# Designing a minibinder against a helix-turn-helix domain protein

The target was a helix-turn-helix domain protein from Planctomycetia.

Target sequence: MQNQARSNVLLVNAREAATMLAVSPRKLWAMTFEETPSLPYVRCGRLVRYSPNDLRRWIDVQRKGGDNDE

Starting binder sequence: SEAEKNAIMDAAYAKILNDLSEREGKLAISLLEQIAKQKSKSAAEKIAGEYRLIFEKQGFSEKIIQLILEQAEIVIDKVAALQ

In silico complex, binder last:
């Protein structure tokens, strides 16, 4: 198994993730554990953290292309 | 008001998400949501007492139990003060 160092990967806590997504902490909880598709998270020991790259990819999945009349 | 109640709940959610594991957080959120449904402070406090036993059976450390119960007390007291 080969691994490489991920020197530019950062994790954020729930308050930072909620701010980045412009949602309340209550909504962030629902997005992570109750809604589908689930907001991805990282287990950091016993704690829940978020990867900004994973959040960005999750947003791309939510994007309503083709049927938006923006 | 509902906006003030939502702000109280949001603060507790932020603490829970930041400081607890997924398993601990799910039970803590369950407690907070049950408390939010109660019409009296005493009914909410009774529920918090019942959840303490659940936390002990789940093997949560005393530090974690106190963190959760402190958040529950804050929610109970601040919601009661709005009325």
């Amino acid at each position: 198994m080969q691994n490489q160092a991920r020197s530019n990967v950062l994790l954020v806590n729930a308050r930072e993730a909620a701010t980045m997504l412009a949602v309340s902490p209550r909504k962030l909880w629902a997005m992570t554990f109750e809604e589908t598709p689930s907001l991805p998270y990282v287990r950091c020991g016993r704690l829940v953290r978020y990867s900004p790259n994973d959040l960005r990819r999750w947003i791309d999945v939510q994007r309503k292309g083709g049927d938006n009349d923006e | 008001s509902e906006a003030e109640k939502n702000a109280i709940m949001d603060a507790a959610y932020a603490k829970i998400l930041n400081d607890l594991s997924e398993r601990e957080g799910k039970l803590a959120i369950s407690l907070l949501e049950q408390i939010a449904k109660q019409k009296s402070k005493s009914a909410a406090e009774k529920i918090a007492g019942e959840y303490r036993l659940i936390f002990e059976k789940q093997g949560f450390s005393e530090k974690i139990i106190q963190l959760i119960l402190e958040q529950a007390e804050i929610v109970i007291d601040k919601v009661a003060a709005l009325q």

Nothing here was measured: the structures were predicted by computer, and each mutation's effect was inferred from those predictions.

## Along the binder's first helix

We began with two binder mutations, leucine 17 to alanine and leucine 20 to glycine. Leu17, on the first helix, lay against target Ala14, Leu28 and Trp29, while Leu20, in the following loop, grazed target Arg46 and Leu47. Predicted binding went down, and the starting design remained the running best. The variant could not be placed reliably. Lost hydrophobic bulk or a looser loop might explain that.

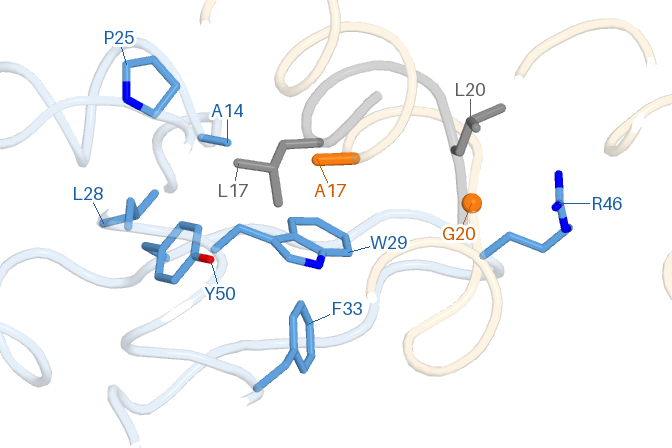
Binder leucine 17 to alanine and leucine 20 to glycine, with old side chains gray, new ones orange, and target residues, including Leu28, Trp29 and Arg46, blue. Here and below, any dashes link polar atoms that lie close in one sampled model; a bond that most other predictions lack is treated as absent in the text.

Next came asparagine 6 to aspartate, early in the binder's first helix, where Asn6 just reached target Arg26. With aspartate in place, the target was predicted to be engaged about as well as by the running best, and the mutation was set aside. Asp6 formed a salt bridge with target Arg26, but an exposed ion pair may gain little over contact with water.

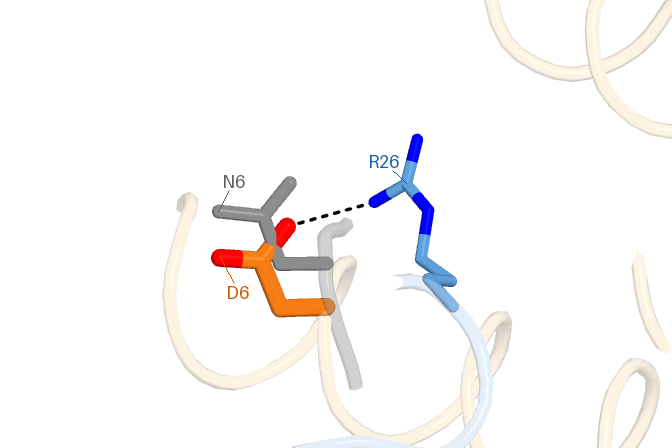
Binder asparagine 6 to aspartate, shown with target Arg26.

Further along that helix, we had lysine 15 to glycine. Binder Lys15 had no lasting contact with the target. Judged against the running best, the mutation conferred improved predicted binding, and it was carried forward.

Gly15 only brushed target Arg15, but binder Ala14 and Asn18 gained hydrogen bonds to that residue, and binder Ile29 settled against target Arg26. Meanwhile, binder Asp10 and Tyr13 lost their packing against target Pro25, and Tyr13 also eased off target Trp29. Removing a long, positive side chain may have let the helix sit closer to target Arg15.

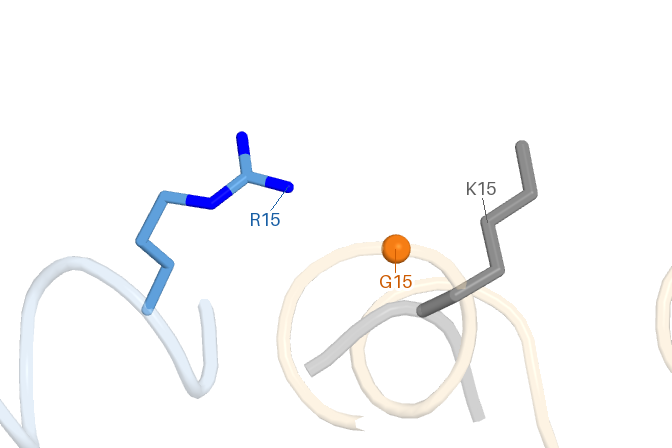
Binder lysine 15 to glycine, shown with target Arg15.

Then came leucine 17 to isoleucine. In the running best, binder Leu17 rested on target Trp29. The variant showed greatly reduced predicted binding and was dropped. No dependable bound structure emerged. Isoleucine is the same size as leucine but branches nearer the backbone, so shape probably mattered in this sequence context.

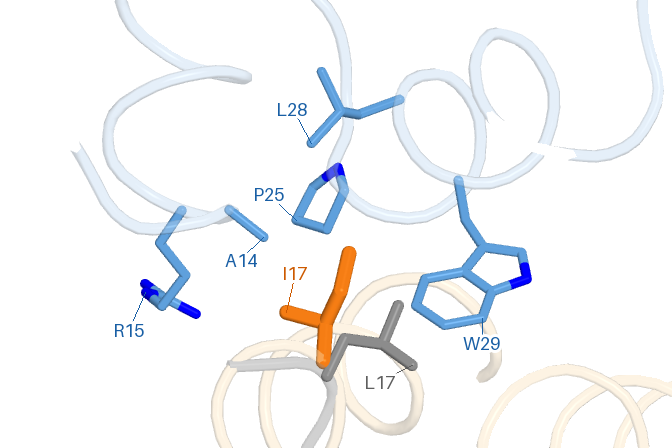
Binder leucine 17 to isoleucine, among target Ala14, Arg15, Pro25, Leu28 and Trp29.

Another variant paired leucine 17 to phenylalanine with glutamate 33 to glutamine. Binder Leu17 met target Trp29, and Glu33, on the binder's second helix, formed a salt bridge with target Arg26. Predicted binding fell steeply, and neither mutation was kept. The binder's position became uncertain. The larger ring may have crowded the site, or the neutral amide may have weakened an attraction.

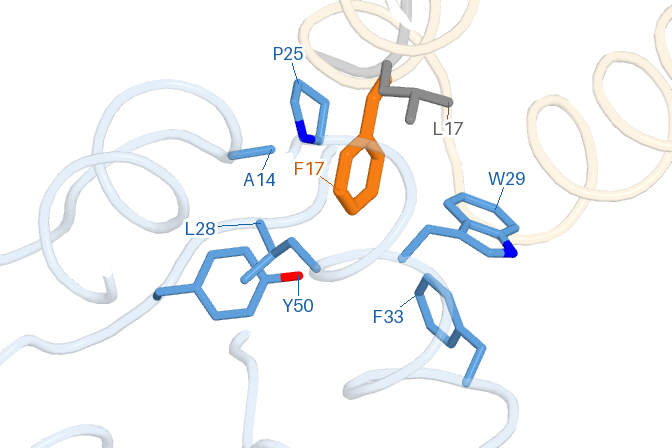
Binder leucine 17 to phenylalanine, with target residues including Leu28, Trp29 and Phe33.

What about leucine 17 to isoleucine together with aspartate 19 to valine? Binder Leu17 sat on target Trp29, and binder Asp19 made a backbone hydrogen bond to target Arg46. With both in place, the target was predicted to be engaged far worse than by the running best. There was no trustworthy complex to inspect. Isoleucine alone had already caused a large loss, and valine, a poor helix former, did not repair it.

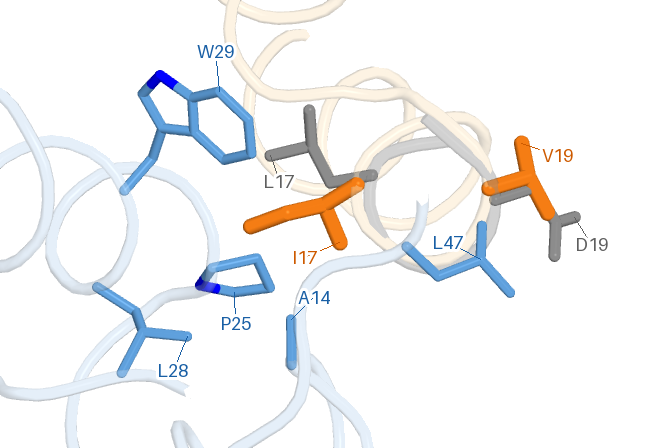
Binder leucine 17 to isoleucine and aspartate 19 to valine, with target residues including Trp29 and Leu47.

## Around the binder's loop and second helix

On the second helix, we had glutamate 24 to methionine with lysine 26 to glutamate. Binder Glu24 formed a salt bridge with target Arg46, while binder Lys26 skimmed target Trp29. Judged against the running best, the pair conferred greatly diminished predicted binding and was discarded. The new contacts were unresolved. Methionine cannot form a salt bridge, which offered one explanation, though the charge reversal could have contributed.

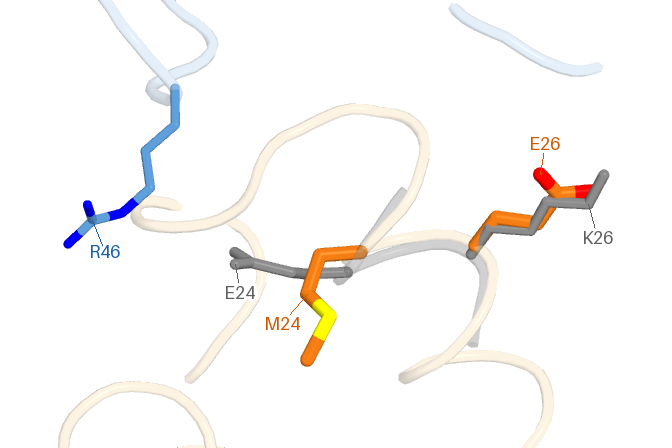
Binder glutamate 24 to methionine and lysine 26 to glutamate, shown with target Arg46.

On the same helix came glycine 25 to lysine and glutamate 33 to arginine. Binder Gly25 lightly touched target Trp29, and binder Glu33 paired with target Arg26. This variant showed sharply reduced predicted binding and was not kept. It had no clear placement. Plausibly, lysine needed more room than was available, or the new arginine repelled the target's.

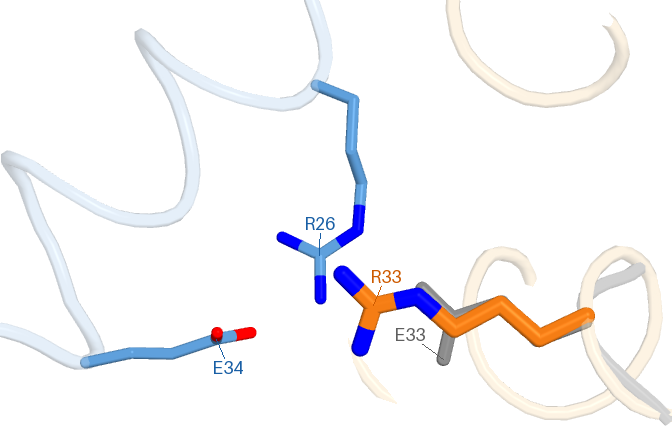
Binder glutamate 33 to arginine, overlaid on the earlier design's pose, with target Arg26 and Glu34.

Glutamate 33 to arginine also appeared with serine 21 to leucine. Ser21, in the binder's loop, lay against target Arg46, while binder Glu33 bridged to target Arg26. Predicted binding moved far downward, leaving the running best unchanged. No reliable arrangement was found. Every variant that replaced binder Glu33 had fared badly, which suggested that its charge mattered, although it was never changed alone.

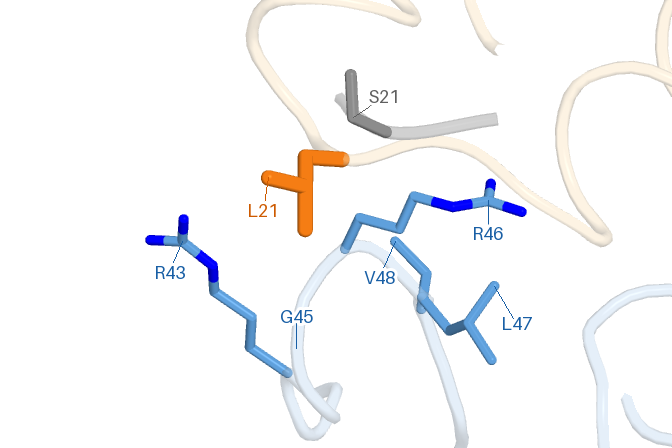
Binder serine 21 to leucine, with target residues including Arg43, Arg46 and Val48.

The next variant spanned both helices, with aspartate 10 to leucine and isoleucine 29 to tyrosine. Binder Asp10 grazed target Ser24 and Pro25, and binder Ile29 nestled against target Arg26 and Trp29. With these in place, modelled engagement was far worse than for the running best, and both were dropped. The complex was too uncertain to interpret. Tyrosine may have been too bulky, or a negative charge may have been missed near this arginine-rich surface.

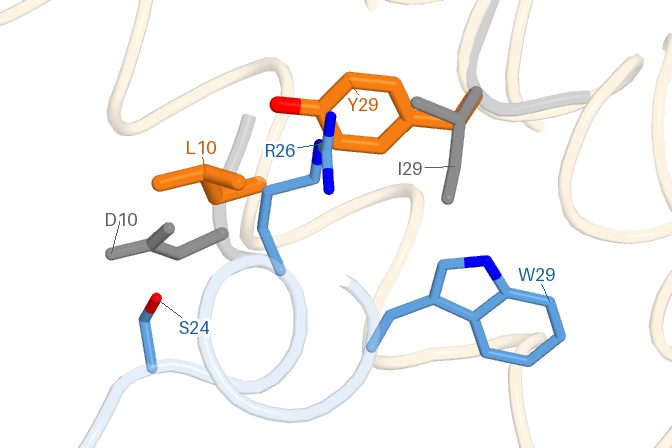
Binder isoleucine 29 to tyrosine and aspartate 10 to leucine, overlaid on the earlier design's pose, with target Ser24, Arg26 and Trp29.

We then had glutamate 24 to aspartate, at the binder's salt bridge to target Arg46. Judged against the running best, it conferred much weaker predicted binding and was rejected. The binder could not be positioned with confidence. Aspartate keeps the charge but is one carbon shorter, so reach or geometry seemed to matter here.

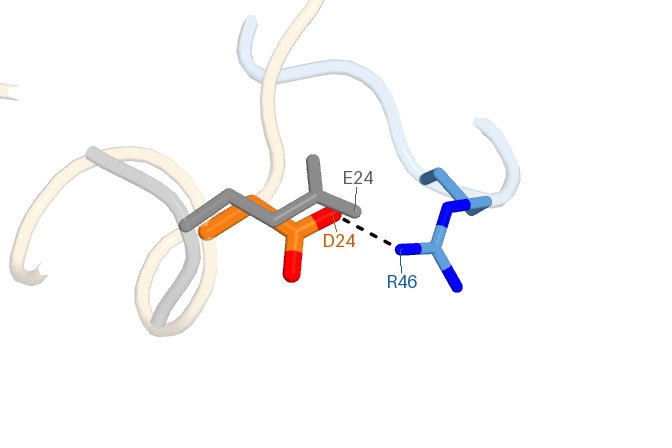
Binder glutamate 24 to aspartate, shown with target Arg46.

On either side of the loop came aspartate 19 to serine and glutamate 22 to lysine. Binder Asp19 made its backbone hydrogen bond to target Arg46, and binder Glu22 leaned on target Phe33. The variant showed reduced predicted binding and was left behind. Both new residues preserved those contacts, but binder Ala14 traded its backbone hydrogen bond to target Arg15 for packing against target Pro25. Making the binder less negative may have suited the target's arginines poorly.

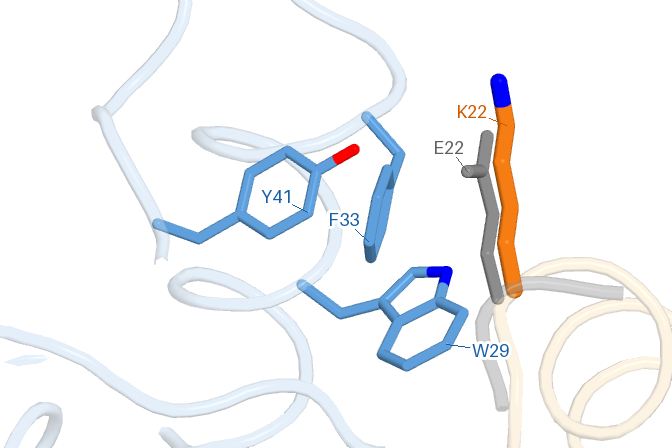
Binder glutamate 22 to lysine, with target Trp29, Phe33 and Tyr41.

Within the loop, serine 21 to valine changed a binder residue that rested on target Arg46. Predicted binding declined, so serine stayed. Val21 still met that arginine, but backbone hydrogen bonds disappeared between binder Ala14 and target Arg15, and between binder Asp19 and target Arg46. The branched side chain perhaps nudged the first helix out of position.

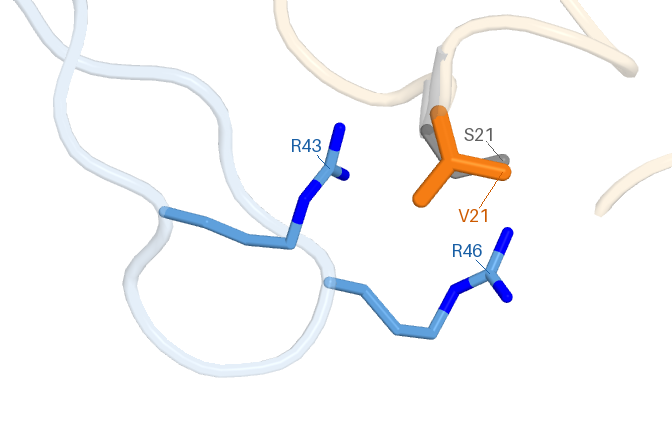
Binder serine 21 to valine, with target Arg43 and Arg46.

## Facing target Arg15, Pro25 and Arg26

Back on the first helix, alanine 14 to arginine came with leucine 17 to isoleucine. Binder Ala14 made a backbone hydrogen bond to target Arg15, and binder Leu17 lay on target Trp29. With both in place, the target was predicted to be engaged better than by the running best, and both were carried forward.

Arg14 kept the hydrogen bond and added packing against target Arg15 and Pro25. Ile17 touched target Ala14, Pro25 and Trp29, and binder Asn18 gained packing against target Arg15. Isoleucine alone had been very damaging in the same background, so arginine made the difference. Its long side chain may have helped seat the helix in a way that suited isoleucine.

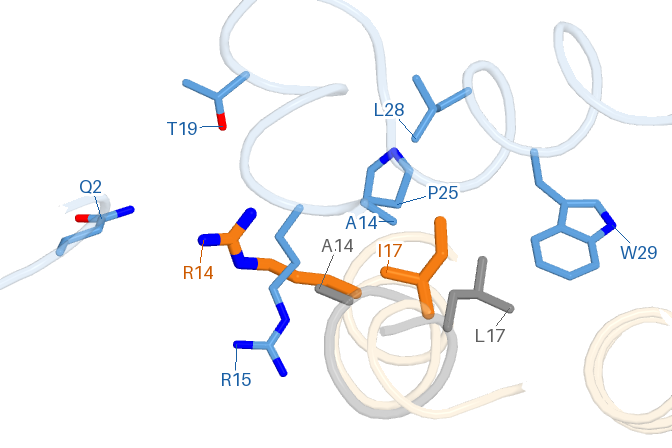
Binder leucine 17 to isoleucine and alanine 14 to arginine, with target residues including Arg15, Pro25 and Trp29.

From there, we had aspartate 19 to glycine and isoleucine 29 to leucine. Binder Asp19 now just brushed target Leu47, while binder Ile29 pressed against target Arg26 and Trp29. Judged against the running best, the pair conferred far poorer predicted binding and was dropped. No convincing complex was obtained. Glycine might have frayed the helix end, or leucine's different branching might have spoiled the fit.

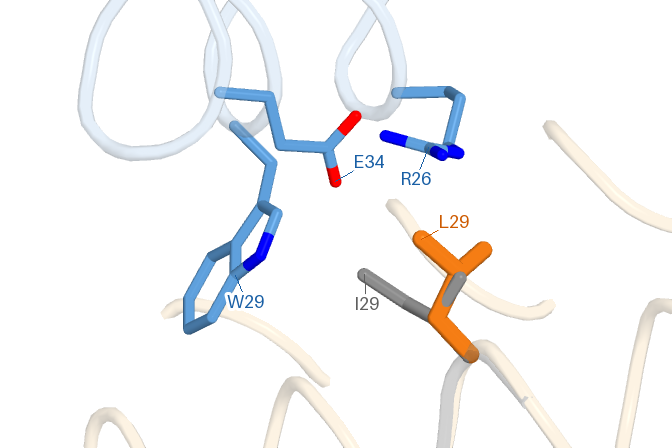
Binder isoleucine 29 to leucine, overlaid on the earlier design's pose, with target Arg26, Trp29 and Glu34.

Asparagine 6 to aspartate then returned, alongside tyrosine 13 to phenylalanine. Binder Asn6 had no persistent target contact at this point, and binder Tyr13 lay against target Arg26. The variant showed improved predicted binding and became the running best.

Asp6 formed a salt bridge with target Arg26, and Phe13 contacted target Pro25, Arg26 and Trp29. Binder Met9 and Asp10 also closed onto target Arg26, with Asp10 reaching target Pro25 too. Losing the hydroxyl may have let the ring settle into a less polar spot. Asp6 alone had been neutral, but in a different background, so we could not credit either mutation separately.

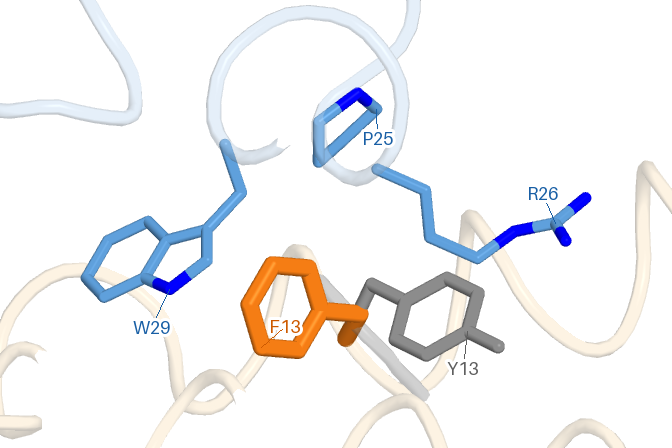
Binder tyrosine 13 to phenylalanine, with target Pro25, Arg26 and Trp29.

Next were arginine 14 to alanine and isoleucine 35 to valine. Binder Arg14 touched target Pro25 and Arg15, making a backbone hydrogen bond to the latter but also bringing like charges together. Ile35, on the binder's second helix, had no regular target contact. Predicted binding stayed about level, and neither mutation was adopted. Ala14 kept the backbone bond, Val35 still made no lasting contact, and binder Gly15 lost a backbone hydrogen bond to target Arg15. Relief from repulsion may have offset the lost contacts.

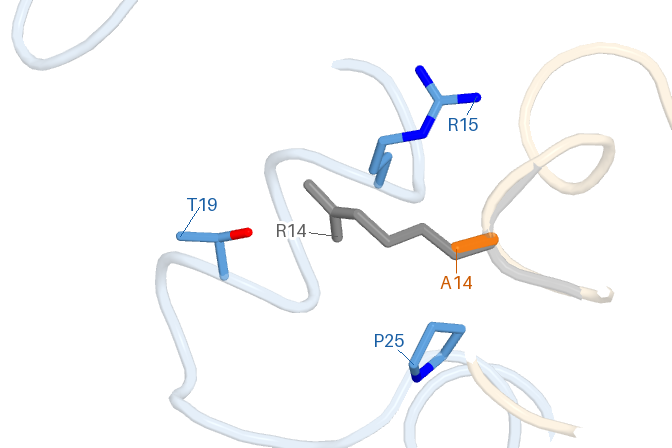
Binder arginine 14 to alanine, with target Arg15, Thr19 and Pro25.

Arginine 14 to alanine was also tried alone, at the same binder contact with target Arg15 and Pro25. With alanine in place, modelled engagement roughly matched the running best, which kept its arginine. Ala14 retained the backbone bond and touched target Pro25, while binder Gly15 again lost its bond to target Arg15. Arginine's earlier benefit seemed dispensable now, perhaps because binder Asp6 and Phe13 helped hold the helix.

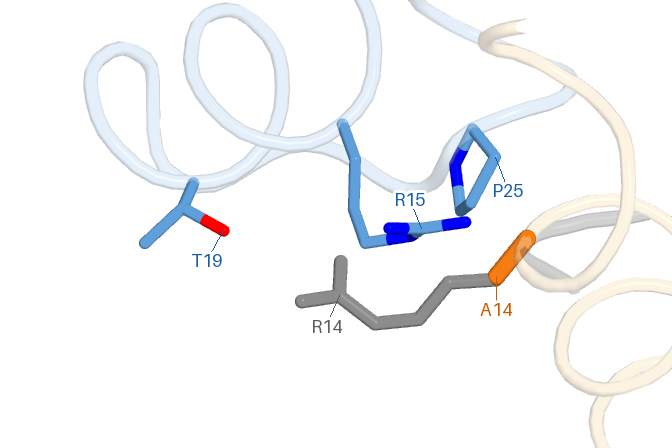
Binder arginine 14 to alanine, shown beside target Arg15, Thr19 and Pro25.

One helical turn along came asparagine 18 to proline. Binder Asn18 lay against target Asn13 and Arg15, and hydrogen bonded to target Asn13 and the backbone of target Ala14 and Arg15. It also made a backbone hydrogen bond to target Arg49. Judged against the running best, proline conferred greatly diminished predicted binding and was not kept.

Pro18 preserved the packing and the bond to target Arg49, but lost the other hydrogen bonds. Binder Asp6 lost its salt bridge to target Arg26, and binder Met9 and Asp10 lost their packing there. Proline lacks the side-chain amide and probably distorted the helix as well.

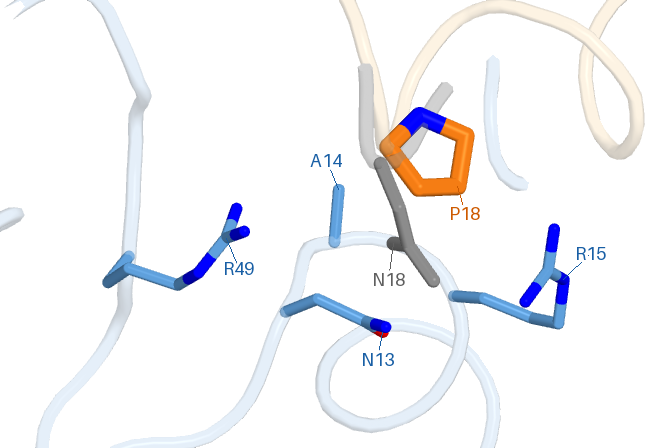
Binder asparagine 18 to proline, with target Asn13, Ala14, Arg15 and Arg49.

## The interface as a whole

The overall best design carried asparagine 6 to aspartate, tyrosine 13 to phenylalanine, alanine 14 to arginine, lysine 15 to glycine and leucine 17 to isoleucine. It was predicted to bind far better than the start, with a confidently modelled interface.

Final binder sequence: SEAEKDAIMDAAFRGIINDLSEREGKLAISLLEQIAKQKSKSAAEKIAGEYRLIFEKQGFSEKIIQLILEQAEIVIDKVAALQ

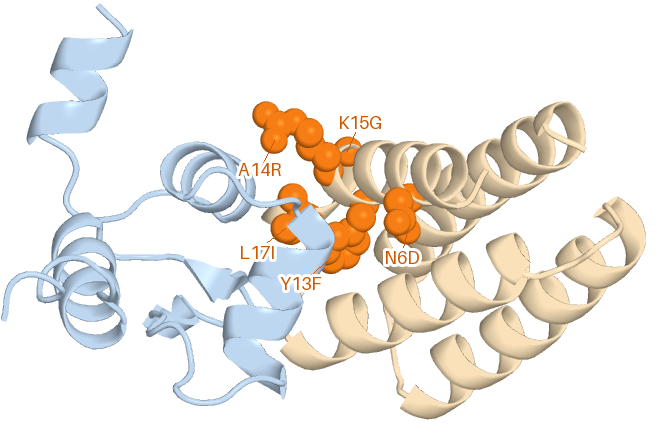
The whole final complex, with the target pale blue, the binder pale orange, and side chains that differ from the start as orange spheres.

So what did this target want? The predictions favored a hydrophobic center of closely fitted shapes, with binder Phe13, Ile17 and Ile29 around target Trp29. Isoleucine at binder position 17 depended on its company, working with Arg14, or without it once Asp6 and Phe13 were present.

Around that center, they favored acids facing arginines: binder Asp6, Asp10 and Glu33 for target Arg26, and a full-length glutamate at binder position 24 for target Arg46. Near target Arg15, they preferred glycine to lysine at binder position 15, and a hydrogen-bonding asparagine at 18. In the binder's loop, they favored the small Ser21.

The predictions argued against proline at binder position 18, a shorter acid at 24 and more bulk at 21. Less firmly, because these mutations came in pairs, they also argued against alanine or phenylalanine at 17, leucine or tyrosine at 29, and replacing the binder's Glu22 or Glu33 with a positive side chain.